# Supplementary Note: Nanobody Mutations at the Face of an MBL Fold Metallo-hydrolase

## The starting complex

The target is an MBL fold metallo-hydrolase from Actinomycetota; the sequence shown may be one domain of it. The binder is a nanobody (VHH) of 120 residues. Structures and binding effects alike are computed: presumably sensible estimates from a structure prediction model, not measurements. Numbering is sequential along each chain, so it differs from the usual antibody schemes.

Target sequence: MPDPDRRKRFEEMRNNNLFPAPRPTRRVEDAEVVTLARREWVSMHTPGHTADHLCLFDPAEGVLLSGDHVLPTITPHISGIGTAEDPLAEFFASLDRMTELEGVTIVLPAHGHPFTDVAGRAKAIRRHHEERLDKLRDASREIGGFATVGELSKHLFSPRSWGPMADSETYAHLEHLRLLGGAERRSEDGKLLYEVG

Starting design: DVQLVESGGGLVQPGGSLRLSCAASGDITSFNYIGWYRQAPGKQRELVATIRRGGRTNYADSVKGRFTISRDNAKNTVYLQMNSLRPEDTAVYYCNAFRRRGSFKISNYWGQGTLVTVSS

In the starting model, all three CDRs meet the target, with some framework help. In CDR1, binder Y33 lies against target E40. In CDR2, binder R52 pairs its charge with target E40 and hydrogen-bonds to T35 and to the backbone of V33, while binder N58 hydrogen-bonds to E40. CDR3 brings nonpolar side chains: binder F98 rests on target V33, V42 and P59, F104 on M44, T46, R97 and M98, and I106 on F57 and P59. Framework residues Y37 and W110 both touch target A60.

Each round tests a mutation on the parent sequence, the best design so far. A mutation is carried forward only if the prediction improves.

## CDR3 against the target's loops

Round 1 tests I106->N, late in CDR3, where the isoleucine packs against target F57 and P59. My guess is that I106->N strengthens binding, by a plain predicted margin, and it joins the parent sequence. The backbone of N106 now hydrogen-bonds to target E102, and the whole pose shifts. Binder N32 gains a bond to the backbone of A31, and Y33 gains V33 and P59, while R45 loses its salt bridge with E61 and R100 its contacts with V42 and S43. The benefit probably comes from the new pose as a whole, since the asparagine side chain itself makes no listed contact.

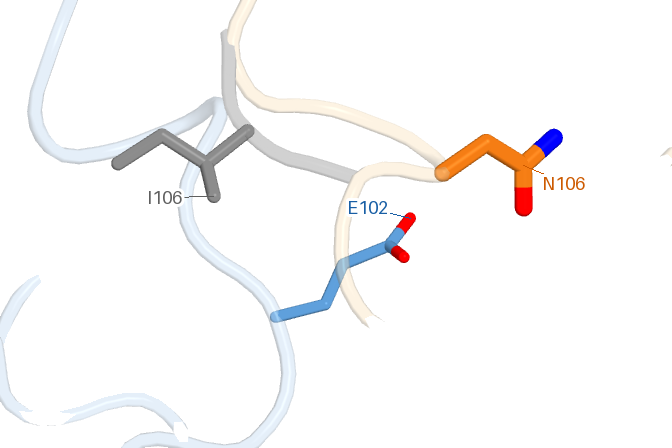
Close-up of I106->N with target residue E102 drawn; the old side chain is gray, the new one orange and the target blue. In every panel, a dashed line is a polar contact in that particular model; the text counts only contacts that most of the models share.

Round 2 tests F98->H. In the shifted parent, F98 sits on target V42, F57 and P59. Assuming the binder acquires F98->H, the complex with the target is predicted to be far less stable, and the parent sequence stands. The model no longer finds a placement it trusts. Histidine is more polar than phenylalanine, which likely suits this nonpolar patch poorly.

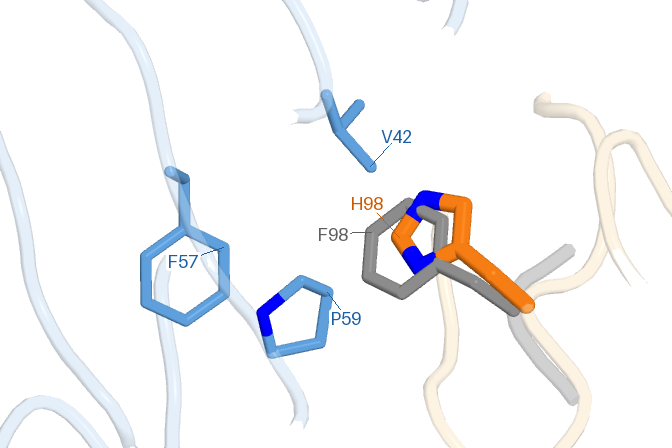
Close-up of F98->H with target residues V42, F57 and P59 drawn.

Round 3 tests K105->Y, where the lysine lies along target E100. Mutant: K105->Y; predicted classification: strongly affinity-reducing. The parent sequence is kept. No dependable pose emerges, so there are no new contacts to read. Tyrosine lacks the positive charge that probably favors lysine beside an acidic residue.

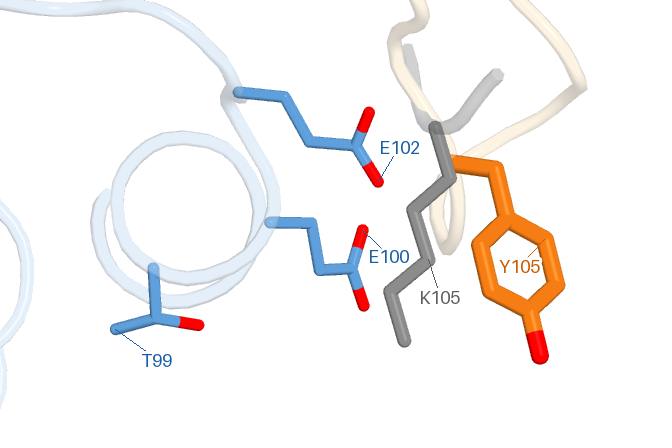
Close-up of K105->Y with target residues T99, E100 and E102 drawn.

## CDR2 against the target's strands

Round 4 tests R52->Y. The arginine packs on target V33 and V34, hydrogen-bonds to T35 and to the backbone of V33, and forms a salt bridge with E40. My guess is that R52->Y weakens binding severely, as the model predicts, and it is not carried forward. The binder's position becomes uncertain. A neutral tyrosine cannot replace the charge pairing with E40, which is a likely part of the problem.

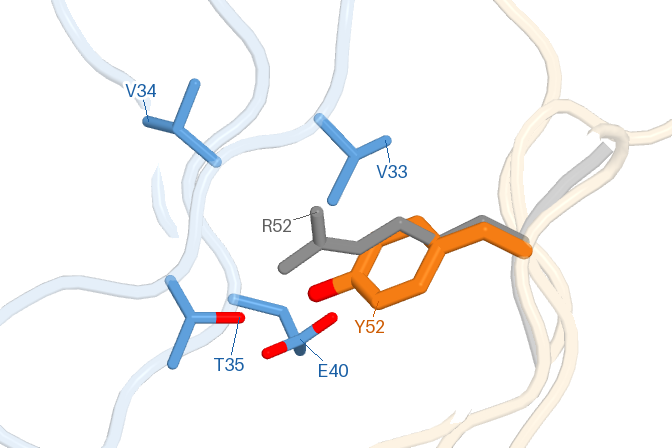
Close-up of R52->Y with target residues V33, V34, T35 and E40 drawn.

## Along CDR3 again

Round 5 returns to position 105 with K105->P, again replacing the lysine that packs on target E100. Assuming the binder acquires K105->P, the complex is predicted to be much less stable, so the parent sequence is unchanged. The model cannot settle the binder on the target. Like tyrosine, proline carries no positive charge to set against E100, which may be what the two failures share.

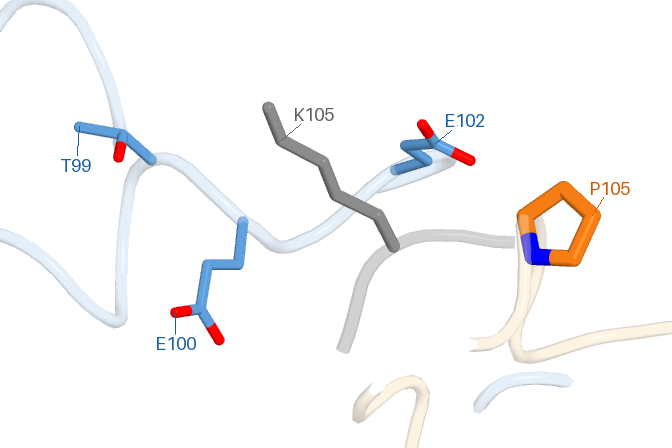
Close-up of K105->P with target residues T99, E100 and E102 drawn.

Round 6 tests F104->H. The phenylalanine packs on target M44, R97, E100 and L101, and its backbone hydrogen-bonds to E100. Mutant: F104->H; predicted classification: affinity-reducing, by a large margin. It is dropped. H104 holds no steady contact with the target. Nearby, N106 touches L101 but loses its backbone bond to E102, K105 leaves E100, and R52 leaves V34. The smaller, more polar ring probably gives up the nonpolar anchoring of phenylalanine.

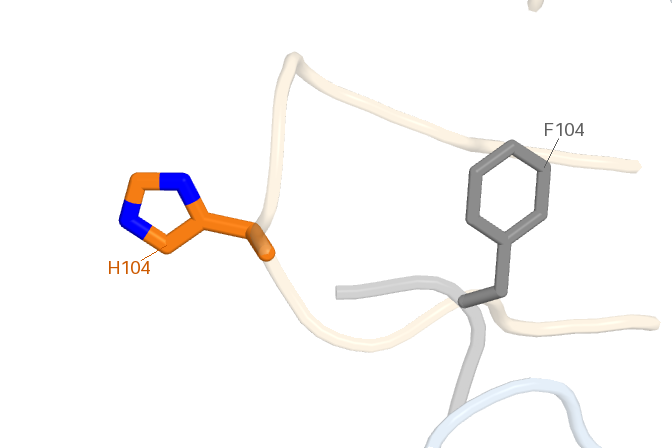
Close-up of F104->H, with no target residue near enough to be drawn.

Round 7 tests F98->T, at the phenylalanine seated on target V42, F57 and P59. My guess is that F98->T weakens binding greatly, again a prediction, and the parent sequence remains. The modelled complex has no reliable arrangement. Threonine is small and not aromatic, so it likely covers too little of this patch.

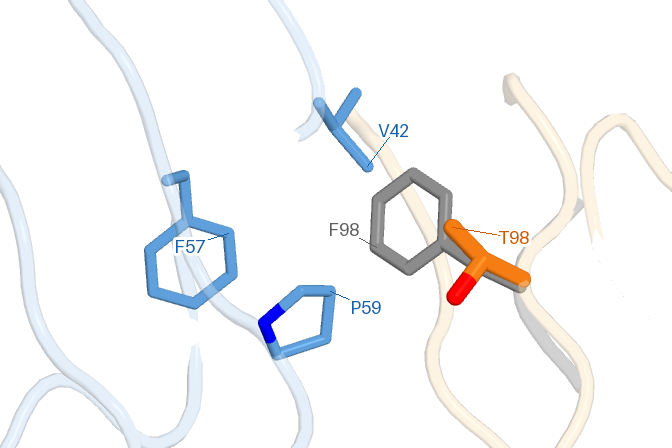
Close-up of F98->T with target residues V42, F57 and P59 drawn.

Round 8 tests R100->I. The arginine forms a salt bridge with target D30 and packs on A31, but also sits near the like charge of target R97. Assuming the binder acquires R100->I, the complex is predicted to be about as stable as before, and the mutation is not adopted. I100 still packs on A31. Losing the attraction to D30 and the repulsion from R97 together may roughly balance.

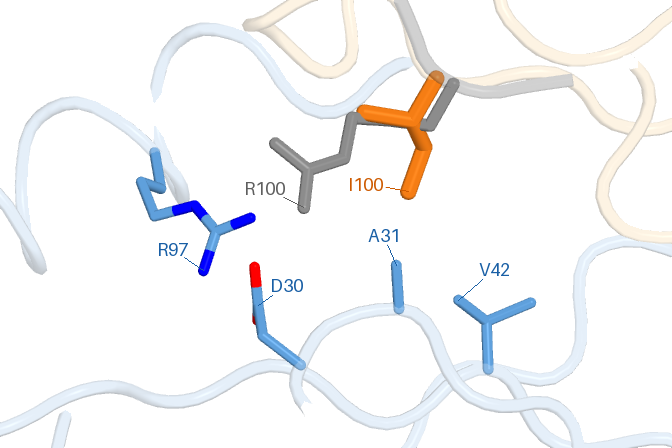
Close-up of R100->I with target residues D30, A31, V42 and R97 drawn.

## CDR1 and CDR2 around V33 and E40

Round 9 tests Y33->F in CDR1, where the tyrosine packs on target V33 and P59. Mutant: Y33->F; predicted classification: strongly affinity-reducing. The parent sequence stands. The model loses any firm placement. Only a hydroxyl is removed, and no listed contact depends on it, so the size of this drop is unexplained.

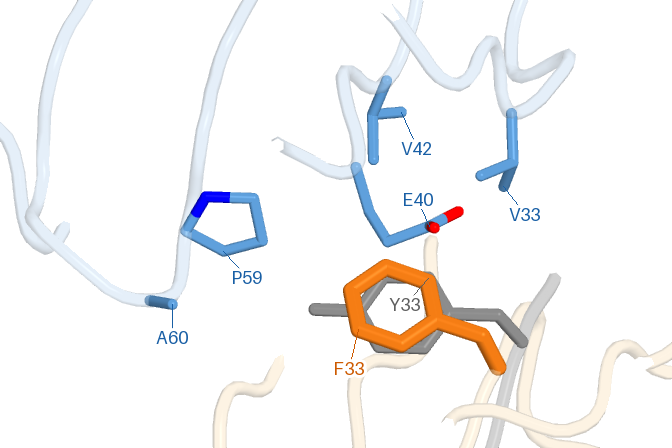
Close-up of Y33->F with target residues V33, E40, V42, P59 and A60 drawn.

Round 10 tests R52->K, at the CDR2 arginine that contacts target V33, V34, T35 and E40. My guess is that R52->K strengthens binding, a plain predicted gain, and it is carried forward beside I106->N. K52 keeps its packing on V33 and its hydrogen bond to T35, but the other listed contacts go. Lysine preserves the positive charge near E40, which fits its being tolerated; why it surpasses arginine is not evident from the contacts.

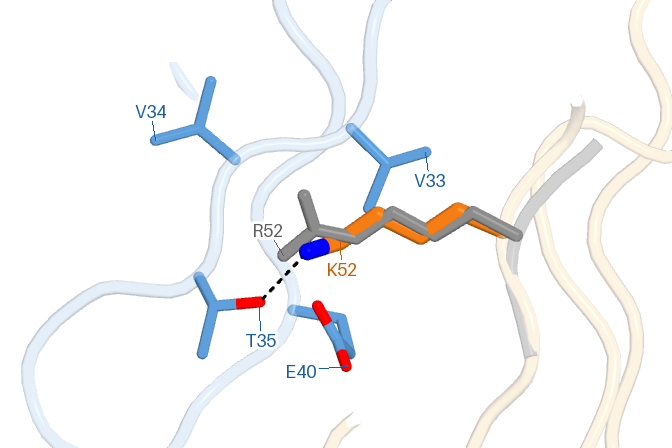
Close-up of R52->K with target residues V33, V34, T35 and E40 drawn.

Round 11 tests Y33->L, with the tyrosine now touching target V33, E40 and P59. Assuming the binder acquires Y33->L, the complex is predicted to be less stable, and the mutation is set aside. L33 keeps V33 and E40 but not P59. Elsewhere, K52 gains a bond to the backbone of V33, R100 one to the backbone of S43, and F104 a contact with T46; F104 leaves E100, and N106 loses its backbone bond to E102. The CDR3 losses may outweigh the gains.

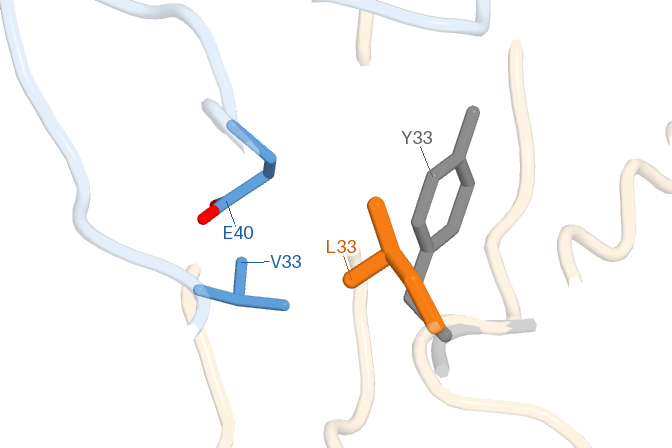
Close-up of Y33->L with target residues V33 and E40 drawn.

Round 12 tests N58->G in CDR2, where the asparagine packs on target T35 and hydrogen-bonds to E40. Mutant: N58->G; predicted classification: affinity-reducing, and heavily so. The parent sequence is retained. The pose is no longer dependable. Glycine has no side chain with which to replace the bond to E40, a probable cause.

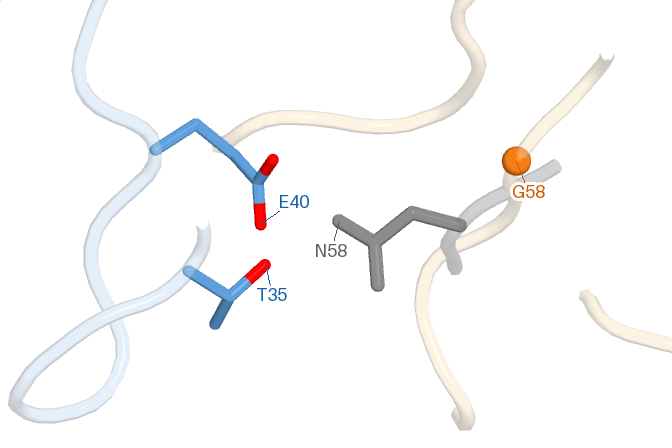
Close-up of N58->G with target residues T35 and E40 drawn.

## The outer CDR loops and the nonpolar patch

Round 13 tests R100->M, at the CDR3 arginine paired with target D30, touching A31 and close to R97. My guess is that R100->M strengthens binding, a plain predicted improvement, and it enters the parent sequence. M100 packs on target V42 and M44. Its long nonpolar side chain probably suits these residues, which I100 did not reach in the earlier parent.

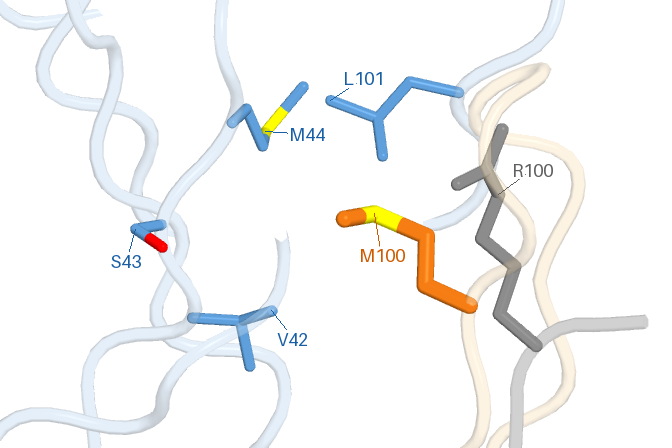
Close-up of R100->M with target residues V42, S43, M44 and L101 drawn.

Round 14 tests S30->K in CDR1, where the serine has no steady target contact. Assuming the binder acquires S30->K, the complex is predicted to be about as stable as before, so the parent sequence is unchanged. K30 makes no steady contact either, which fits the flat result.

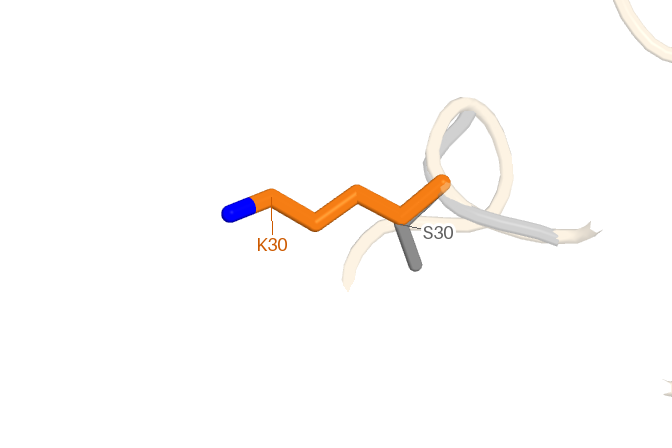
Close-up of S30->K, with no target residue near enough to be drawn.

Round 15 tests F98->W, at the phenylalanine packed on target V42, F57 and P59. Mutant: F98->W; predicted classification: strongly affinity-reducing. It is rejected. W98 still meets V42 and P59 but loses F57. Aromaticity alone seems insufficient; the larger tryptophan may fit the patch less well.

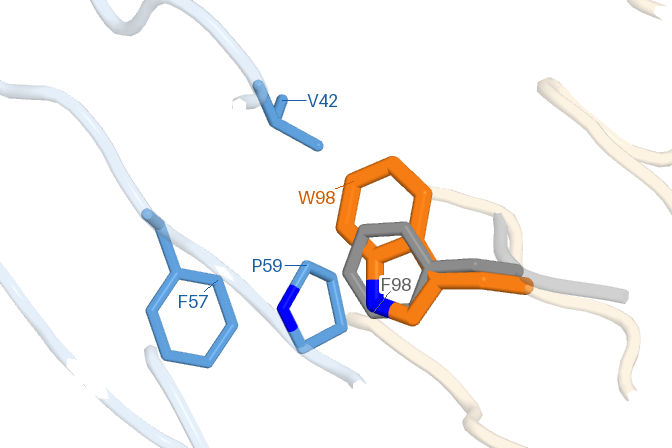
Close-up of F98->W with target residues V42, F57 and P59 drawn.

Round 16 tests R99->Q in CDR3, where the arginine has no steady hold on the target. My guess is that R99->Q leaves binding essentially unchanged, as predicted, and it is not adopted. Q99 is equally free of contacts, so the lost charge appears to matter little here.

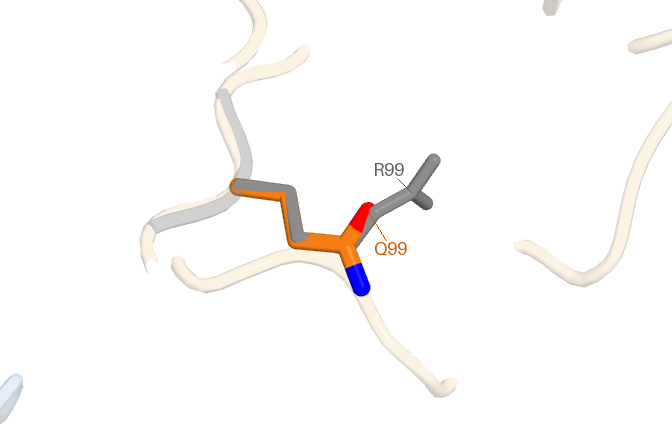
Close-up of R99->Q, with no target residue near enough to be drawn.

## Beside E40 once more

Round 17 tests Y33->I, at the tyrosine touching target V33, E40 and P59. Assuming the binder acquires Y33->I, the complex is predicted to be about as stable as before, and the parent sequence stays. I33 keeps V33 and E40 and loses P59; N58 also leaves T35, and K105 leaves E100. Since isoleucine lacks the hydroxyl too, that group's absence cannot by itself explain the poor showing of Y33->F.

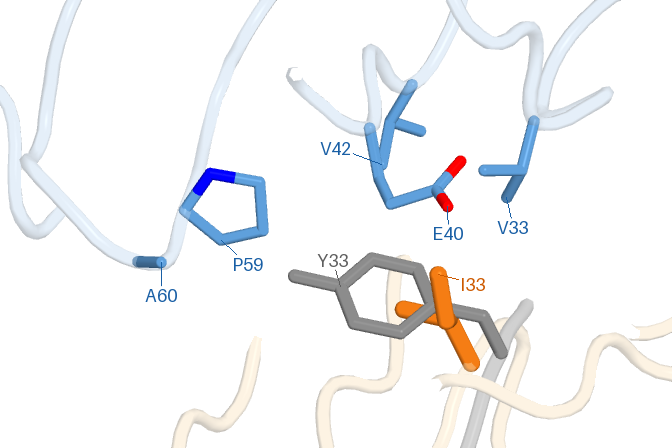
Close-up of Y33->I with target residues V33, E40, V42, P59 and A60 drawn.

Round 18 tests N58->D, at the asparagine that packs on target T35 and hydrogen-bonds to E40. Mutant: N58->D; predicted classification: affinity-reducing, by a large margin. The parent sequence is kept. D58 packs on and hydrogen-bonds to T35, but its bond to E40 is gone, and F98 loses F57. A negative charge near acidic E40 is probably unfavorable.

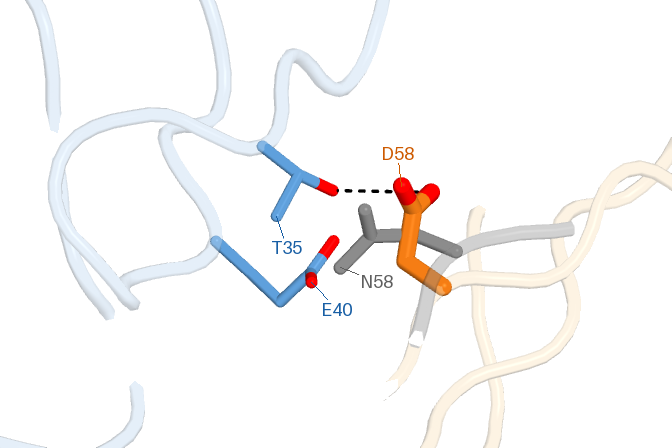
Close-up of N58->D with target residues T35 and E40 drawn.

## The final complex

The best design carries I106->N/R52->K/R100->M and is predicted to bind far better than the start. Its modelled interface is confident, and K52 now forms a salt bridge with target E40.

Final design: DVQLVESGGGLVQPGGSLRLSCAASGDITSFNYIGWYRQAPGKQRELVATIKRGGRTNYADSVKGRFTISRDNAKNTVYLQMNSLRPEDTAVYYCNAFRMRGSFKNSNYWGQGTLVTVSS

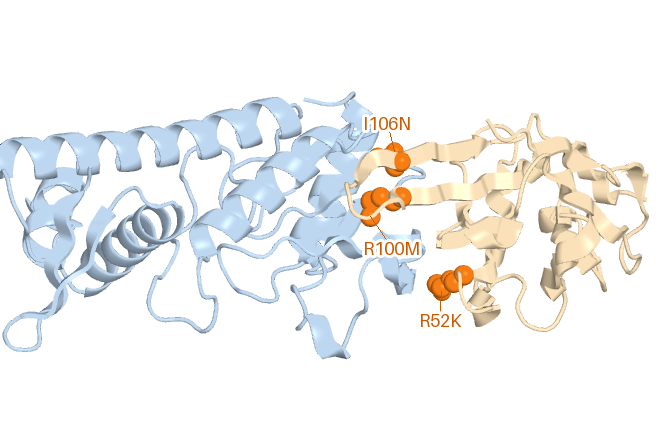
The whole final complex, with the target pale blue, the binder pale orange, and the side chains that differ from the start as orange spheres.

## What this target wants from a binder

The predictions favor phenylalanine at binder position 98, against target V42, F57 and P59: a polar, a small and a larger replacement all fare far worse. Position 104 also favors phenylalanine over histidine, near M44 and R97.

Around the acidic residues, the predictions favor positive or neutral polar groups. Lysine suits position 52, facing T35 and E40, and position 105, beside E100. Asparagine suits position 58, where both an empty side chain and an acidic one do badly.

Position 100 favors methionine, which reaches V42 and M44; isoleucine is merely neutral there, so removing the arginine's charge is not clearly enough. Asparagine at 106 helps, though apparently through a shifted pose. Position 33 gives no simple rule: isoleucine matches tyrosine, while leucine and especially phenylalanine are worse. Positions 30 and 99 touch nothing steadily, and the single change tried at each has little effect.

What to avoid, then, is disturbing the phenylalanines at 98 and 104, placing acid beside E40, or giving up the positive charge at 52 and 105.